# Worked Problems in Binder Design: An Antibody Fv against a Phage Tail Assembly Protein

The target is a phage tail assembly protein, and the binder is an antibody Fv with a heavy and a light chain, each numbered sequentially.

Target sequence: MSHQIQIYRSIPLQFPIKDGEGKDITELKIRRAKVADIKQMSNFKGTDADKEIYMLSLLTGLVPEDFDAMDIADYAKVQAALADMQKGK

Starting design: VH: EVKLEESGGGLVQPGRSMKLSCVASGFNQSVYYANWVRQSPEKGLEWIAQIKRLLWGFETYYSDSVKGRFTISRDDSKSSVYLQMKNLRSEDMGIYYCTWLLKYETNWGQGTSVTVSS VL: DVVMTQTPLSLPVSLGDQASISCRSSQSLVDSFGYNELHWYLQKPGQSPKLLIHRASNRASGVPDRFSGSGSGTDFTLKISRVEAEDLGVYFCSQNLQRPWTFGGGTKLELK

Predicted complex (target, then binder):
């Protein structure tokens, strides 16, 4: 059994979203992507936007519907964070 | 208010070149995928090209009918997407729409007409 | 390429009629989330196409509830419960699950 320290980035949401129980989600924690995540995204049959959302759900632990409810300004921050982390940052 | 405005169409002779532009306003276009779709009486609606966003290195895709002749590009600082069309043929004639896609929603412009005639 | 076949090509109606338009795809349009990536557009004369229905059954913003979409897999239907004059035009189905995006040939909804 492998024990690894999860490295993640916290992204505050300017416009909180509600989870399925009505509780506010005010920040995301996004972990670094691994080759296994890319492989799962590649096997996903969907539109380009849905493949991206599926990968983000794997990295954040949120469900795709949470991203559907997200303000575009916050979604842009999530995209930027992922792009930055893919460069090793 | 969301607005998409295509320009650059008109009359062009076969074999010549033309560049279309589309300016977006009223939304943050940088998080959208951009596309060109054309419409002609003979072929109906045809998807032509797509350019992804910065996250994916602005990767591009083309229909087989235009691959090698058309180039899609974008400039997010100008909220714009472009279609450079080279070696135009009569079958390229039609109305060209830019479309911007985020998740499941698609915004369409009003179109710009391209007439290819001797 | 995914071939999209619409029927009928022309649908003459009287105002107040129910209208039904069929779209068939050559491949399943079901994605890994279980959604059908089949969309309906209306193009009114002199205008660009406007989204009516996304993912087979979800009305776009501002679309009246007399429009409904149904179907799954390869067979889809758009219904208009009571046709109004503003509904006249050409209806297209489309898929964006697989590049190239492909469209049906259109159905012209017109007065008898």
């Amino acid at each position: 059994m492998s024990h690894q320290i999860q490295i993640y980035r916290s992204i505050p949401l300017q416009f909180p979203i509600k989870d399925g129980e009505g509780k506010d989600i005010t920040e995301l924690k996004i972990r670094r992507a691994k080759v296994a995540d890319i492989k799962q995204m590649s096997n996903f049959k969907g539109t380009d936007a849905d493949k991206e959302i599926y990968m983000l759900s794997l990295l954040t632990g949120l469900v795709p519907e949470d991203f559907d409810a997200m303000d575009i300004a916050d979604y842009a921050k999530v995209q930027a964070a992922l792009a930055d982390m893919q460069k090793g940052k | 208010e969301v607005k998409l405005e295509e320009s650059g169409g008109g009359l062009v002779q076969p074999g010549r070149s033309m560049k279309l532009s589309c300016v977006a306003s009223g939304f943050n276009q940088s998080v959208y995928y951009a596309n060109w779709v054309r419409q002609s009486p003979e072929k109906g609606l045809e998807w032509i090209a797509q350019i992804k966003r910065l996250l994916w290195g602005f990767e591009t895709y083309y229909s087989d009918s235009v691959k090698g002749r058309f180039t899609i590009s974008r400039d997010d600082s100008k909220s714009s997407v472009y279609l450079q069309m080279k070696n135009l043929r009569s079958e390229d004639m039609g109305i060209y729409y830019c479309t911007w896609l985020l998740k499941y929603e698609t915004n369409w412009g009003q179109g710009t007409s391209v007439t290819v005639s001797s | 390429d995914v071939v999209m076949t619409q029927t009928p090509l022309s649908l003459p109606v009287s105002l107040g009629d129910q209208a039904s338009i069929s779209c068939r795809s050559s491949q399943s349009l079901v994605d890994s989330f279980g959604y059908n990536e089949l969309h309906w557009y209306l193009q009114k004369p002199g205008q660009s196409p406007k989204l009516l229905i996304h993912r087979a059954s979800n009305r776009a913003s501002g679309v009246p509830d007399r429009f409904s979409g149904s179907g799954s897999g390869t067979d889809f239907t758009l219904k208009i419960s009571r046709v109004e004059a503003e509904d006249l035009g050409v209806y297209f189905c489309s898929q964006n699950l697989q590049r190239p995006w492909t469209f049906g040939g259109g159905t012209k909804l017109e007065l008898k």

Every structure and every outcome below is computed from predicted complexes, judged at the binding interface; none is measured.

## 1. Light-chain R55->L

Q: In CDR-L2, the edit R55->L swaps a long, positively charged side chain for a greasy, neutral one. What happens to the complex?

A: The edit is predicted to destabilize the complex, so the starting design remains the best design so far. Light-chain R55 forms a salt bridge with target D50. Leucine has no charge to offer that aspartate, which probably accounts for the loss. The edited binder is not placed reliably, so its new contacts cannot be read.

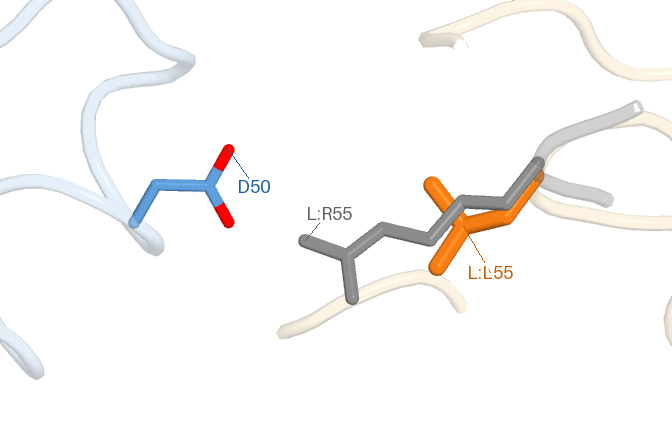
Light-chain R55->L beside target D50, with the old side chain in gray, the new one in orange and the target in blue. The close-ups each come from a single predicted structure, whose polar contacts are dashed; the discussion ignores those that don't recur across predictions.

## 2. Heavy-chain L102->A

Q: In CDR-H3, the edit L102->A trims a mid-sized hydrophobic side chain to a single methyl group. Does the complex notice?

A: It does: the design is predicted to be less stable, and the edit is dropped. Heavy-chain L102 makes only light contact with target I72 and Y75. Alanine is also hydrophobic but smaller, so lost reach toward those two residues is a plausible reason. The model settles on no dependable placement here either, which leaves that reason untested.

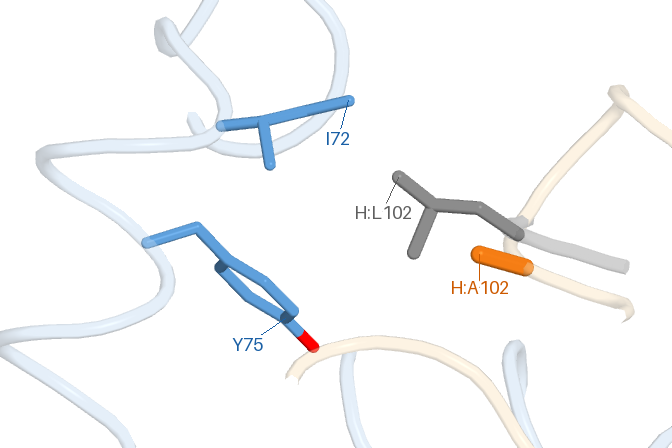
Heavy-chain L102->A, with target I72 and Y75.

## 3. Light-chain S32->D

Q: In CDR-L1, the edit S32->D replaces a small polar side chain with a negatively charged one. How does the design fare?

A: This edit is predicted to stabilize the complex, and it is carried forward into the best design so far. The listed contacts do not change. Before and after, light-chain residue 32 packs against target F44 and K45, its backbone hydrogen-bonds to the backbone of K45, and its side chain hydrogen-bonds to that same backbone. What differs is charge: a negative group now sits near a lysine, which may be the source of the gain.

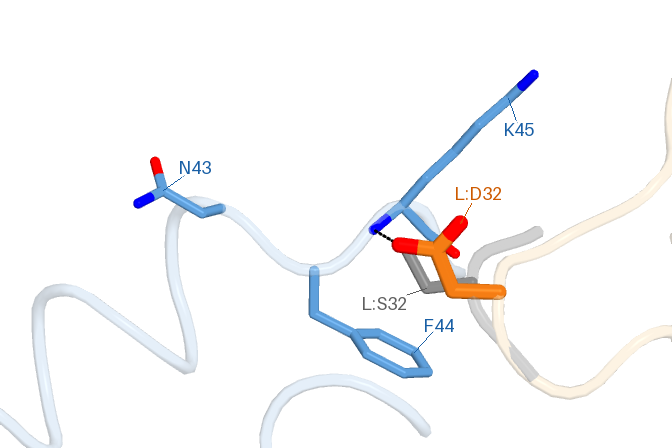
Light-chain S32->D, with target N43, F44 and K45.

## 4. Light-chain D31->S

Q: Next door in CDR-L1, the edit D31->S removes a negative charge and leaves a small polar side chain. What follows?

A: The complex is again predicted to be stabilized, and the best design so far now carries both S32->D and D31->S. Light-chain D31 sits close to target D50, and two negative charges repel. Serine ends that clash of charge and only grazes target K45 and G46, so relief of repulsion is the likely benefit. It outweighs a loss elsewhere, where heavy-chain K103 gives up a salt bridge with D50.

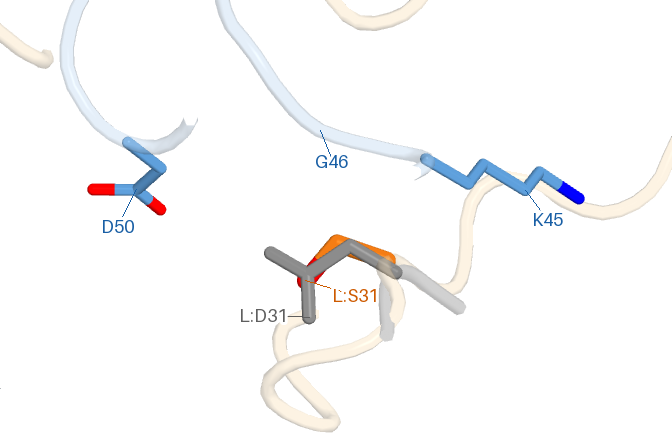
Light-chain D31->S, with target K45, G46 and D50.

## 5. Heavy-chain N28->V

Q: In CDR-H1, the edit N28->V exchanges a polar side chain for a hydrophobic one. Does it matter?

A: Hardly: the edit is predicted to leave the stability of the complex about unchanged, and it is not kept. Heavy-chain N28 only brushes target A76, and valine brushes I72 and A76. Contacts so slight give either side chain little to work with. A few contacts appear elsewhere, such as heavy-chain Y33 against target A49, without a visible payoff.

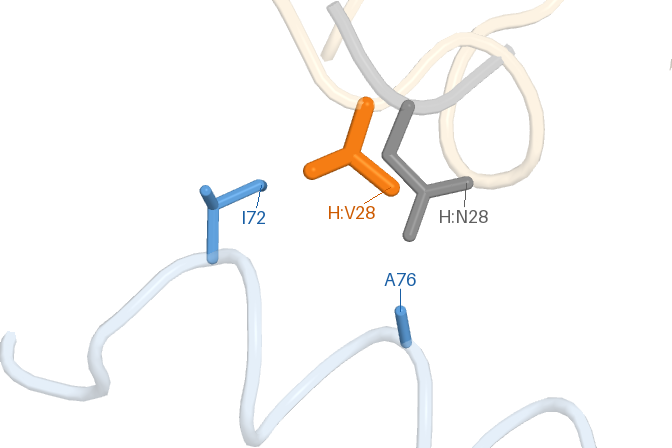
Heavy-chain N28->V, with target I72 and A76.

## 6. Heavy-chain Y33->W and L55->F, light-chain Y35->R and L97->Q

Q: Four edits arrive together: Y33->W in CDR-H1, L55->F in CDR-H2, Y35->R in CDR-L1 and L97->Q in CDR-L3. What is their joint effect?

A: Together they are predicted to destabilize the complex strongly, and all four are discarded. Yet the contacts look respectable. Light-chain R35 gains salt bridges with target D50 and D68, heavy-chain F55 reaches M55, L82 and Q86, and light-chain Q97 still touches K45 and G46. On the debit side, heavy-chain W33 keeps its packing on D48 and E52 but loses tyrosine's hydrogen bond to E52. That loss may contribute, but the contacts do not explain so large a drop, and no single edit can be blamed.

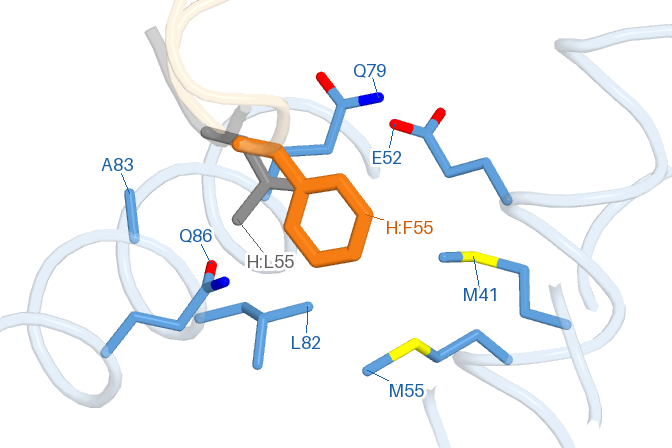
Heavy-chain L55->F, with target M41, E52, M55, Q79, L82, A83 and Q86.

## 7. Heavy-chain K52->E and L54->D, light-chain S31->W and N96->L

Q: Another four come at once: K52->E and L54->D in CDR-H2, S31->W in CDR-L1 and N96->L in CDR-L3. Does the complex tolerate them?

A: No: the set is predicted to destabilize the complex strongly, and the best design so far stands. Heavy-chain K52 holds a salt bridge with target D48, and glutamate would put a negative charge where a positive one was. That reversal is a reasonable suspect, though the edits are not separated. The other three positions make little or no contact beforehand, and the edited binder has no trustworthy placement to inspect.

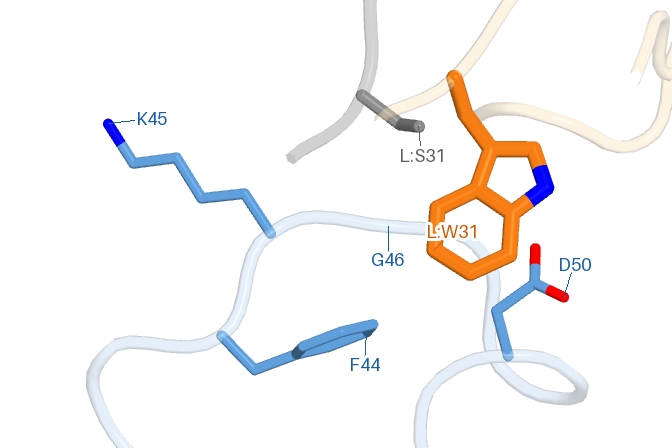
Light-chain S31->W, with target F44, K45, G46 and D50.

## 8. Light-chain D32->I

Q: Back in CDR-L1, the edit D32->I turns a charged side chain into a purely hydrophobic one. What is the result?

A: The complex is predicted to be strongly destabilized, and the aspartate stays. Light-chain D32 uses its side chain to hydrogen-bond to the backbone of target K45. Isoleucine's side chain can form no hydrogen bond and carries no charge, which likely explains much of the damage. The model finds no convincing placement for this design.

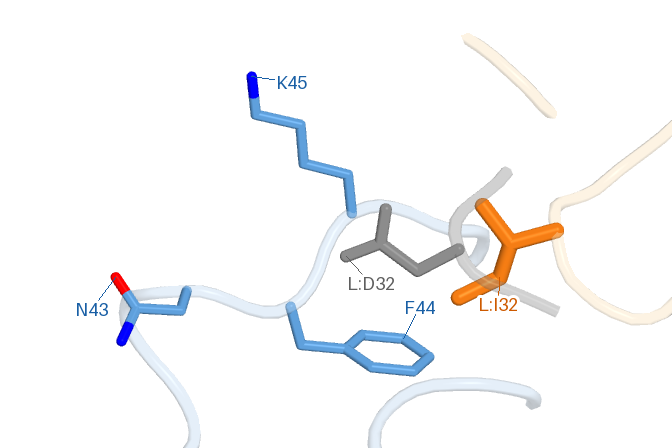
Light-chain D32->I, with target N43, F44 and K45.

## 9. Light-chain L97->Y

Q: In CDR-L3, the edit L97->Y brings in a larger, aromatic side chain with a hydroxyl group. Better, worse or neither?

A: Neither: predicted stability is about the same, and leucine is retained. Both side chains pack against target K45 and G46. The spot seems to accept an aromatic group as readily as an aliphatic one.

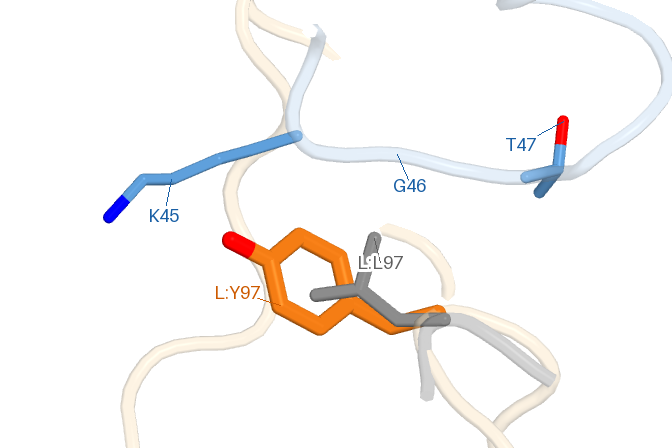
Light-chain L97->Y, with target K45, G46 and T47.

## 10. Heavy-chain Y33->L and K103->M, light-chain Y35->H and N96->D

Q: Here Y33->L in CDR-H1, K103->M in CDR-H3, Y35->H in CDR-L1 and N96->D in CDR-L3 are made together. How does the design compare?

A: It is predicted to be less stable than the best design so far, which is left as it was. Heavy-chain L33 still packs on target D48 but loses tyrosine's contacts with E52, including a hydrogen bond. Heavy-chain M103 loses lysine's salt bridge with D68. Fewer polar and charged partners for an acidic surface may be the common thread, but the shares of the four edits cannot be told apart.

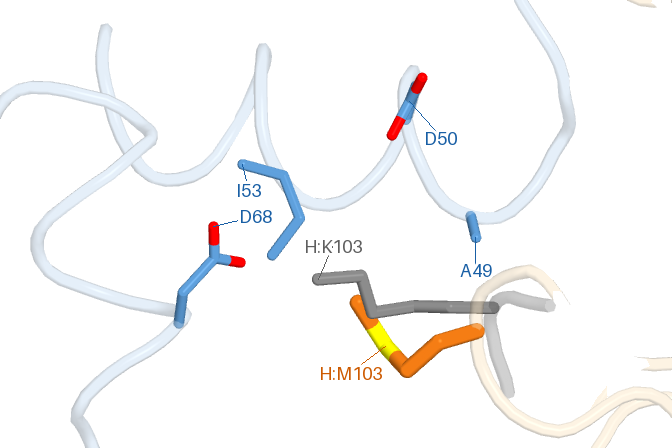
Heavy-chain K103->M, with target A49, D50, I53 and D68.

## 11. Heavy-chain S30->A, V31->I and L102->G, light-chain F33->E

Q: This design combines S30->A and V31->I in CDR-H1, L102->G in CDR-H3 and F33->E in CDR-L1. What becomes of the complex?

A: It is predicted to be strongly destabilized, and nothing is carried forward. Light-chain F33 packs against target F44, D50, Y54 and P64, while heavy-chain L102 packs on I72 and Y75. Glutamate brings a negative charge near D50, and glycine has no side chain to pack, so both are suspects. No reliable placement emerges to say which matters more.

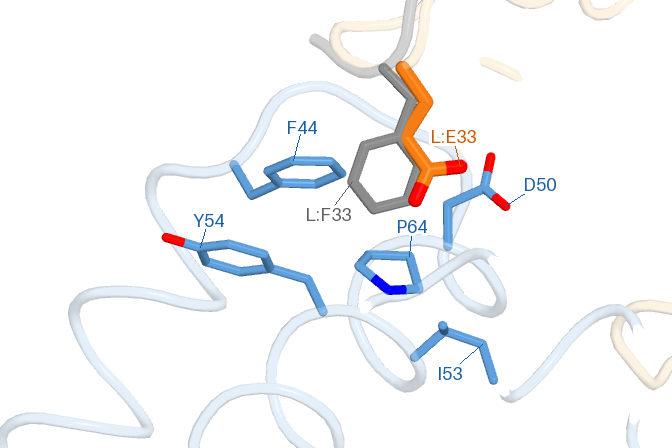
Light-chain F33->E, with target F44, D50, I53, Y54 and P64.

## 12. Light-chain R99->S

Q: In CDR-L3, the edit R99->S gives up a positive charge for a small polar group. Is the charge needed?

A: Apparently not: the edit is predicted to leave stability about unchanged, and arginine is kept. Light-chain R99 forms a salt bridge with target D48, while serine makes no steady contact. Heavy-chain K52 also pairs with D48, which may be why the loss costs so little.

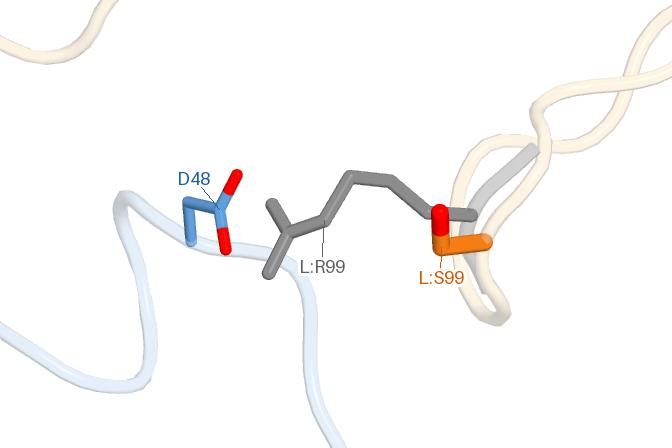
Light-chain R99->S, with target D48.

## 13. Light-chain F33->W

Q: In CDR-L1, the edit F33->W replaces one aromatic side chain with a larger one. Does the extra size help?

A: No change of note is predicted in the stability of the complex, and phenylalanine stays. Tryptophan keeps every contact, with target F44, D50, Y54 and P64, and adds I53. Either aromatic group seems to fill this site well enough.

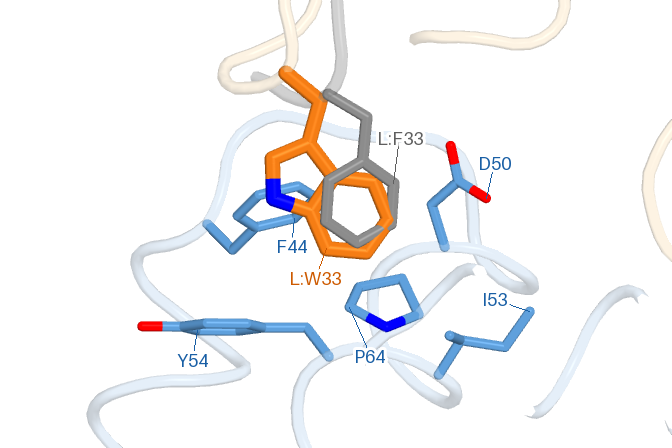
Light-chain F33->W, with target F44, D50, I53, Y54 and P64.

## 14. Light-chain L97->R

Q: In CDR-L3, the edit L97->R puts a long, positively charged side chain where a hydrophobic one was. What does the complex do?

A: It is predicted to be destabilized, and leucine holds its place. Light-chain L97 packs on target K45 and G46, whereas arginine merely grazes T47. Repulsion between arginine and K45 is a likely cause. The whole binder also shifts, and light-chain D32 loses its packing on F44.

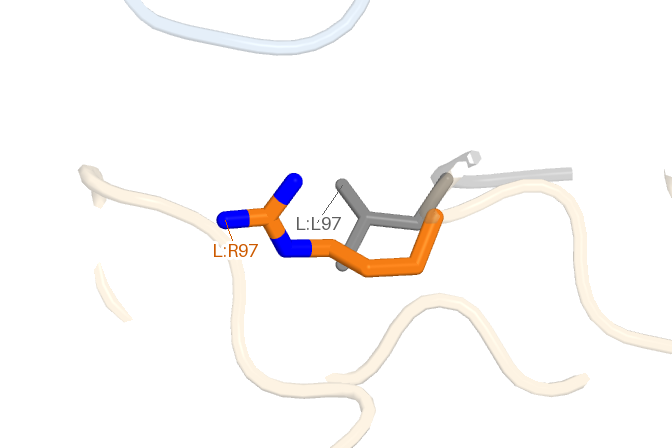
Light-chain L97->R, with the old binder laid onto the new pose and no target residue close enough to be drawn.

## 15. Light-chain D32->E

Q: In CDR-L1, the edit D32->E keeps the negative charge and lengthens the side chain slightly. Is charge alone enough?

A: It is not: the complex is predicted to be strongly destabilized, and the aspartate remains. Light-chain E32 still packs on target K45, but both hydrogen bonds to that residue's backbone vanish, as does the packing on F44. The extra length is probably what fits poorly. The binder's pose shifts as well, rearranging several heavy-chain contacts.

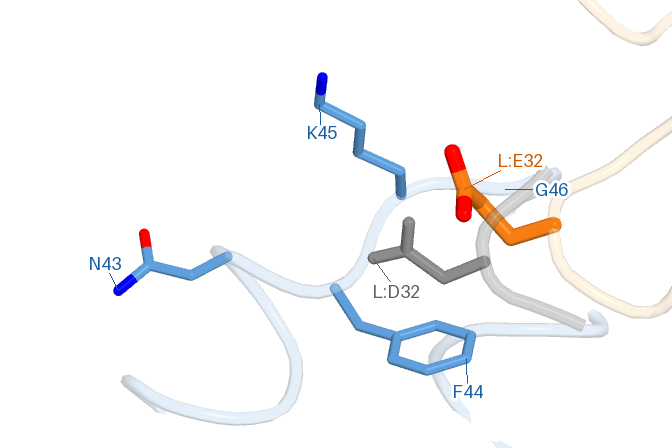
Light-chain D32->E, with target N43, F44, K45 and G46.

## 16. Light-chain E37->D

Q: Also in CDR-L1, the edit E37->D shortens an acidic side chain without changing its charge. What changes?

A: Very little: predicted stability is about the same, and glutamate stays. Both side chains pack on target T47, and both sit uncomfortably near the like-charged D50. With the charge preserved, a similar result is unsurprising.

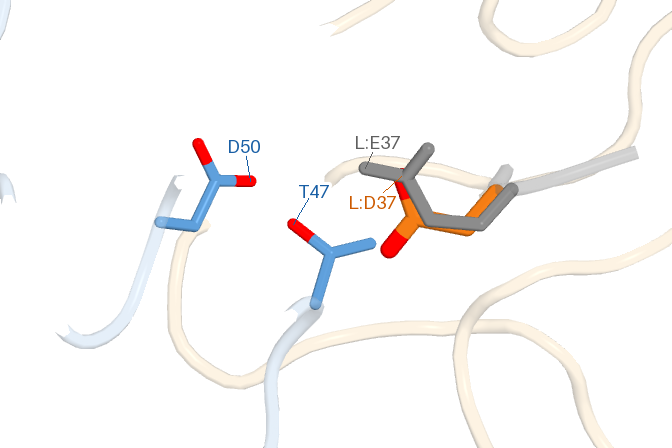
Light-chain E37->D, with target T47 and D50.

## 17. Heavy-chain Q29->S, R53->T, L54->F and K103->R

Q: Four heavy-chain edits are combined: Q29->S in CDR-H1, R53->T and L54->F in CDR-H2, and K103->R in CDR-H3. Where does this leave the design?

A: The set is predicted to stabilize the complex strongly, and all four edits are carried forward. Heavy-chain F54 packs on target Q79, A80 and A83, where leucine had no steady contact. Heavy-chain R103 bridges both D50 and D68, where lysine reached only D68, and it also packs on I53. There is a price, since T53 gives up arginine's salt bridge with E52. New hydrophobic packing and added charge pairing plausibly outweigh it, but the edits' shares are unknown.

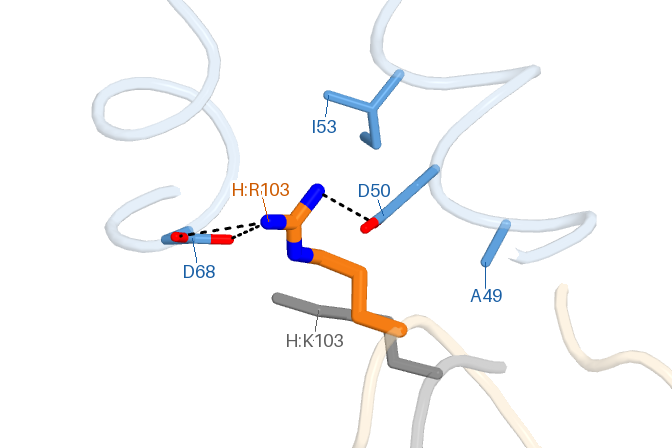
Heavy-chain K103->R, with target A49, D50, I53 and D68.

## The overall best design

The design from problem 17 is the overall best, predicted to be far more stable in complex than the starting design. It differs by light-chain D31->S and S32->D and heavy-chain Q29->S, R53->T, L54->F and K103->R.

Final design: VH: EVKLEESGGGLVQPGRSMKLSCVASGFNSSVYYANWVRQSPEKGLEWIAQIKTFLWGFETYYSDSVKGRFTISRDDSKSSVYLQMKNLRSEDMGIYYCTWLLRYETNWGQGTSVTVSS VL: DVVMTQTPLSLPVSLGDQASISCRSSQSLVSDFGYNELHWYLQKPGQSPKLLIHRASNRASGVPDRFSGSGSGTDFTLKISRVEAEDLGVYFCSQNLQRPWTFGGGTKLELK

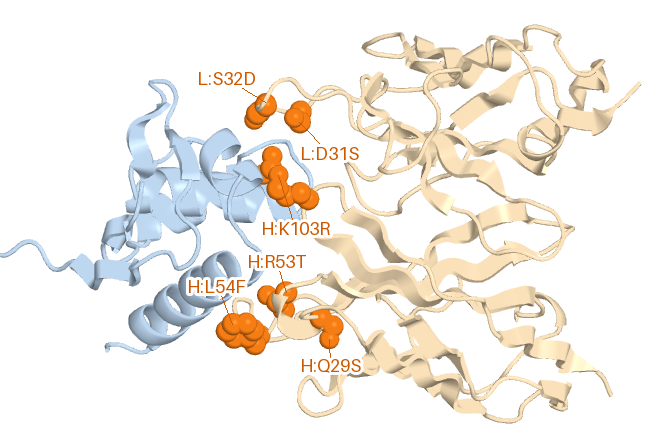
The whole final complex, with the target in pale blue, the binder in pale orange and the side chains that differ from the start as orange spheres.

## What this target wants from a binder

The predictions favor matching charge to a largely acidic surface. Target D48, D50, E52 and D68 call for positive or hydrogen-bonding partners. Light-chain R55 is the clearest case, tested alone. Heavy-chain K52, Y33 and a basic residue at 103 look valuable too, though their replacements were only tried in groups. Not every salt bridge counts: light-chain R99 can be lost at little predicted cost, and R53 disappears within a design that improves.

Target K45 asks for something more exact. At light-chain 32, aspartate is favored over serine, isoleucine and even glutamate, so both charge and length appear to matter. At neighboring position 31, small, neutral serine is favored over aspartate, which sits too near D50.

Hydrophobic contacts complete the interface. Light-chain 33 accepts phenylalanine or tryptophan, and light-chain 97 accepts leucine or tyrosine but not arginine. Heavy-chain 102 favors leucine over alanine. Phenylalanine at heavy-chain 54 looks promising beside Q79, A80 and A83, pending a test on its own.

What to avoid, then, is negative charge near D50, positive charge near K45, and trimming the side chains that pack.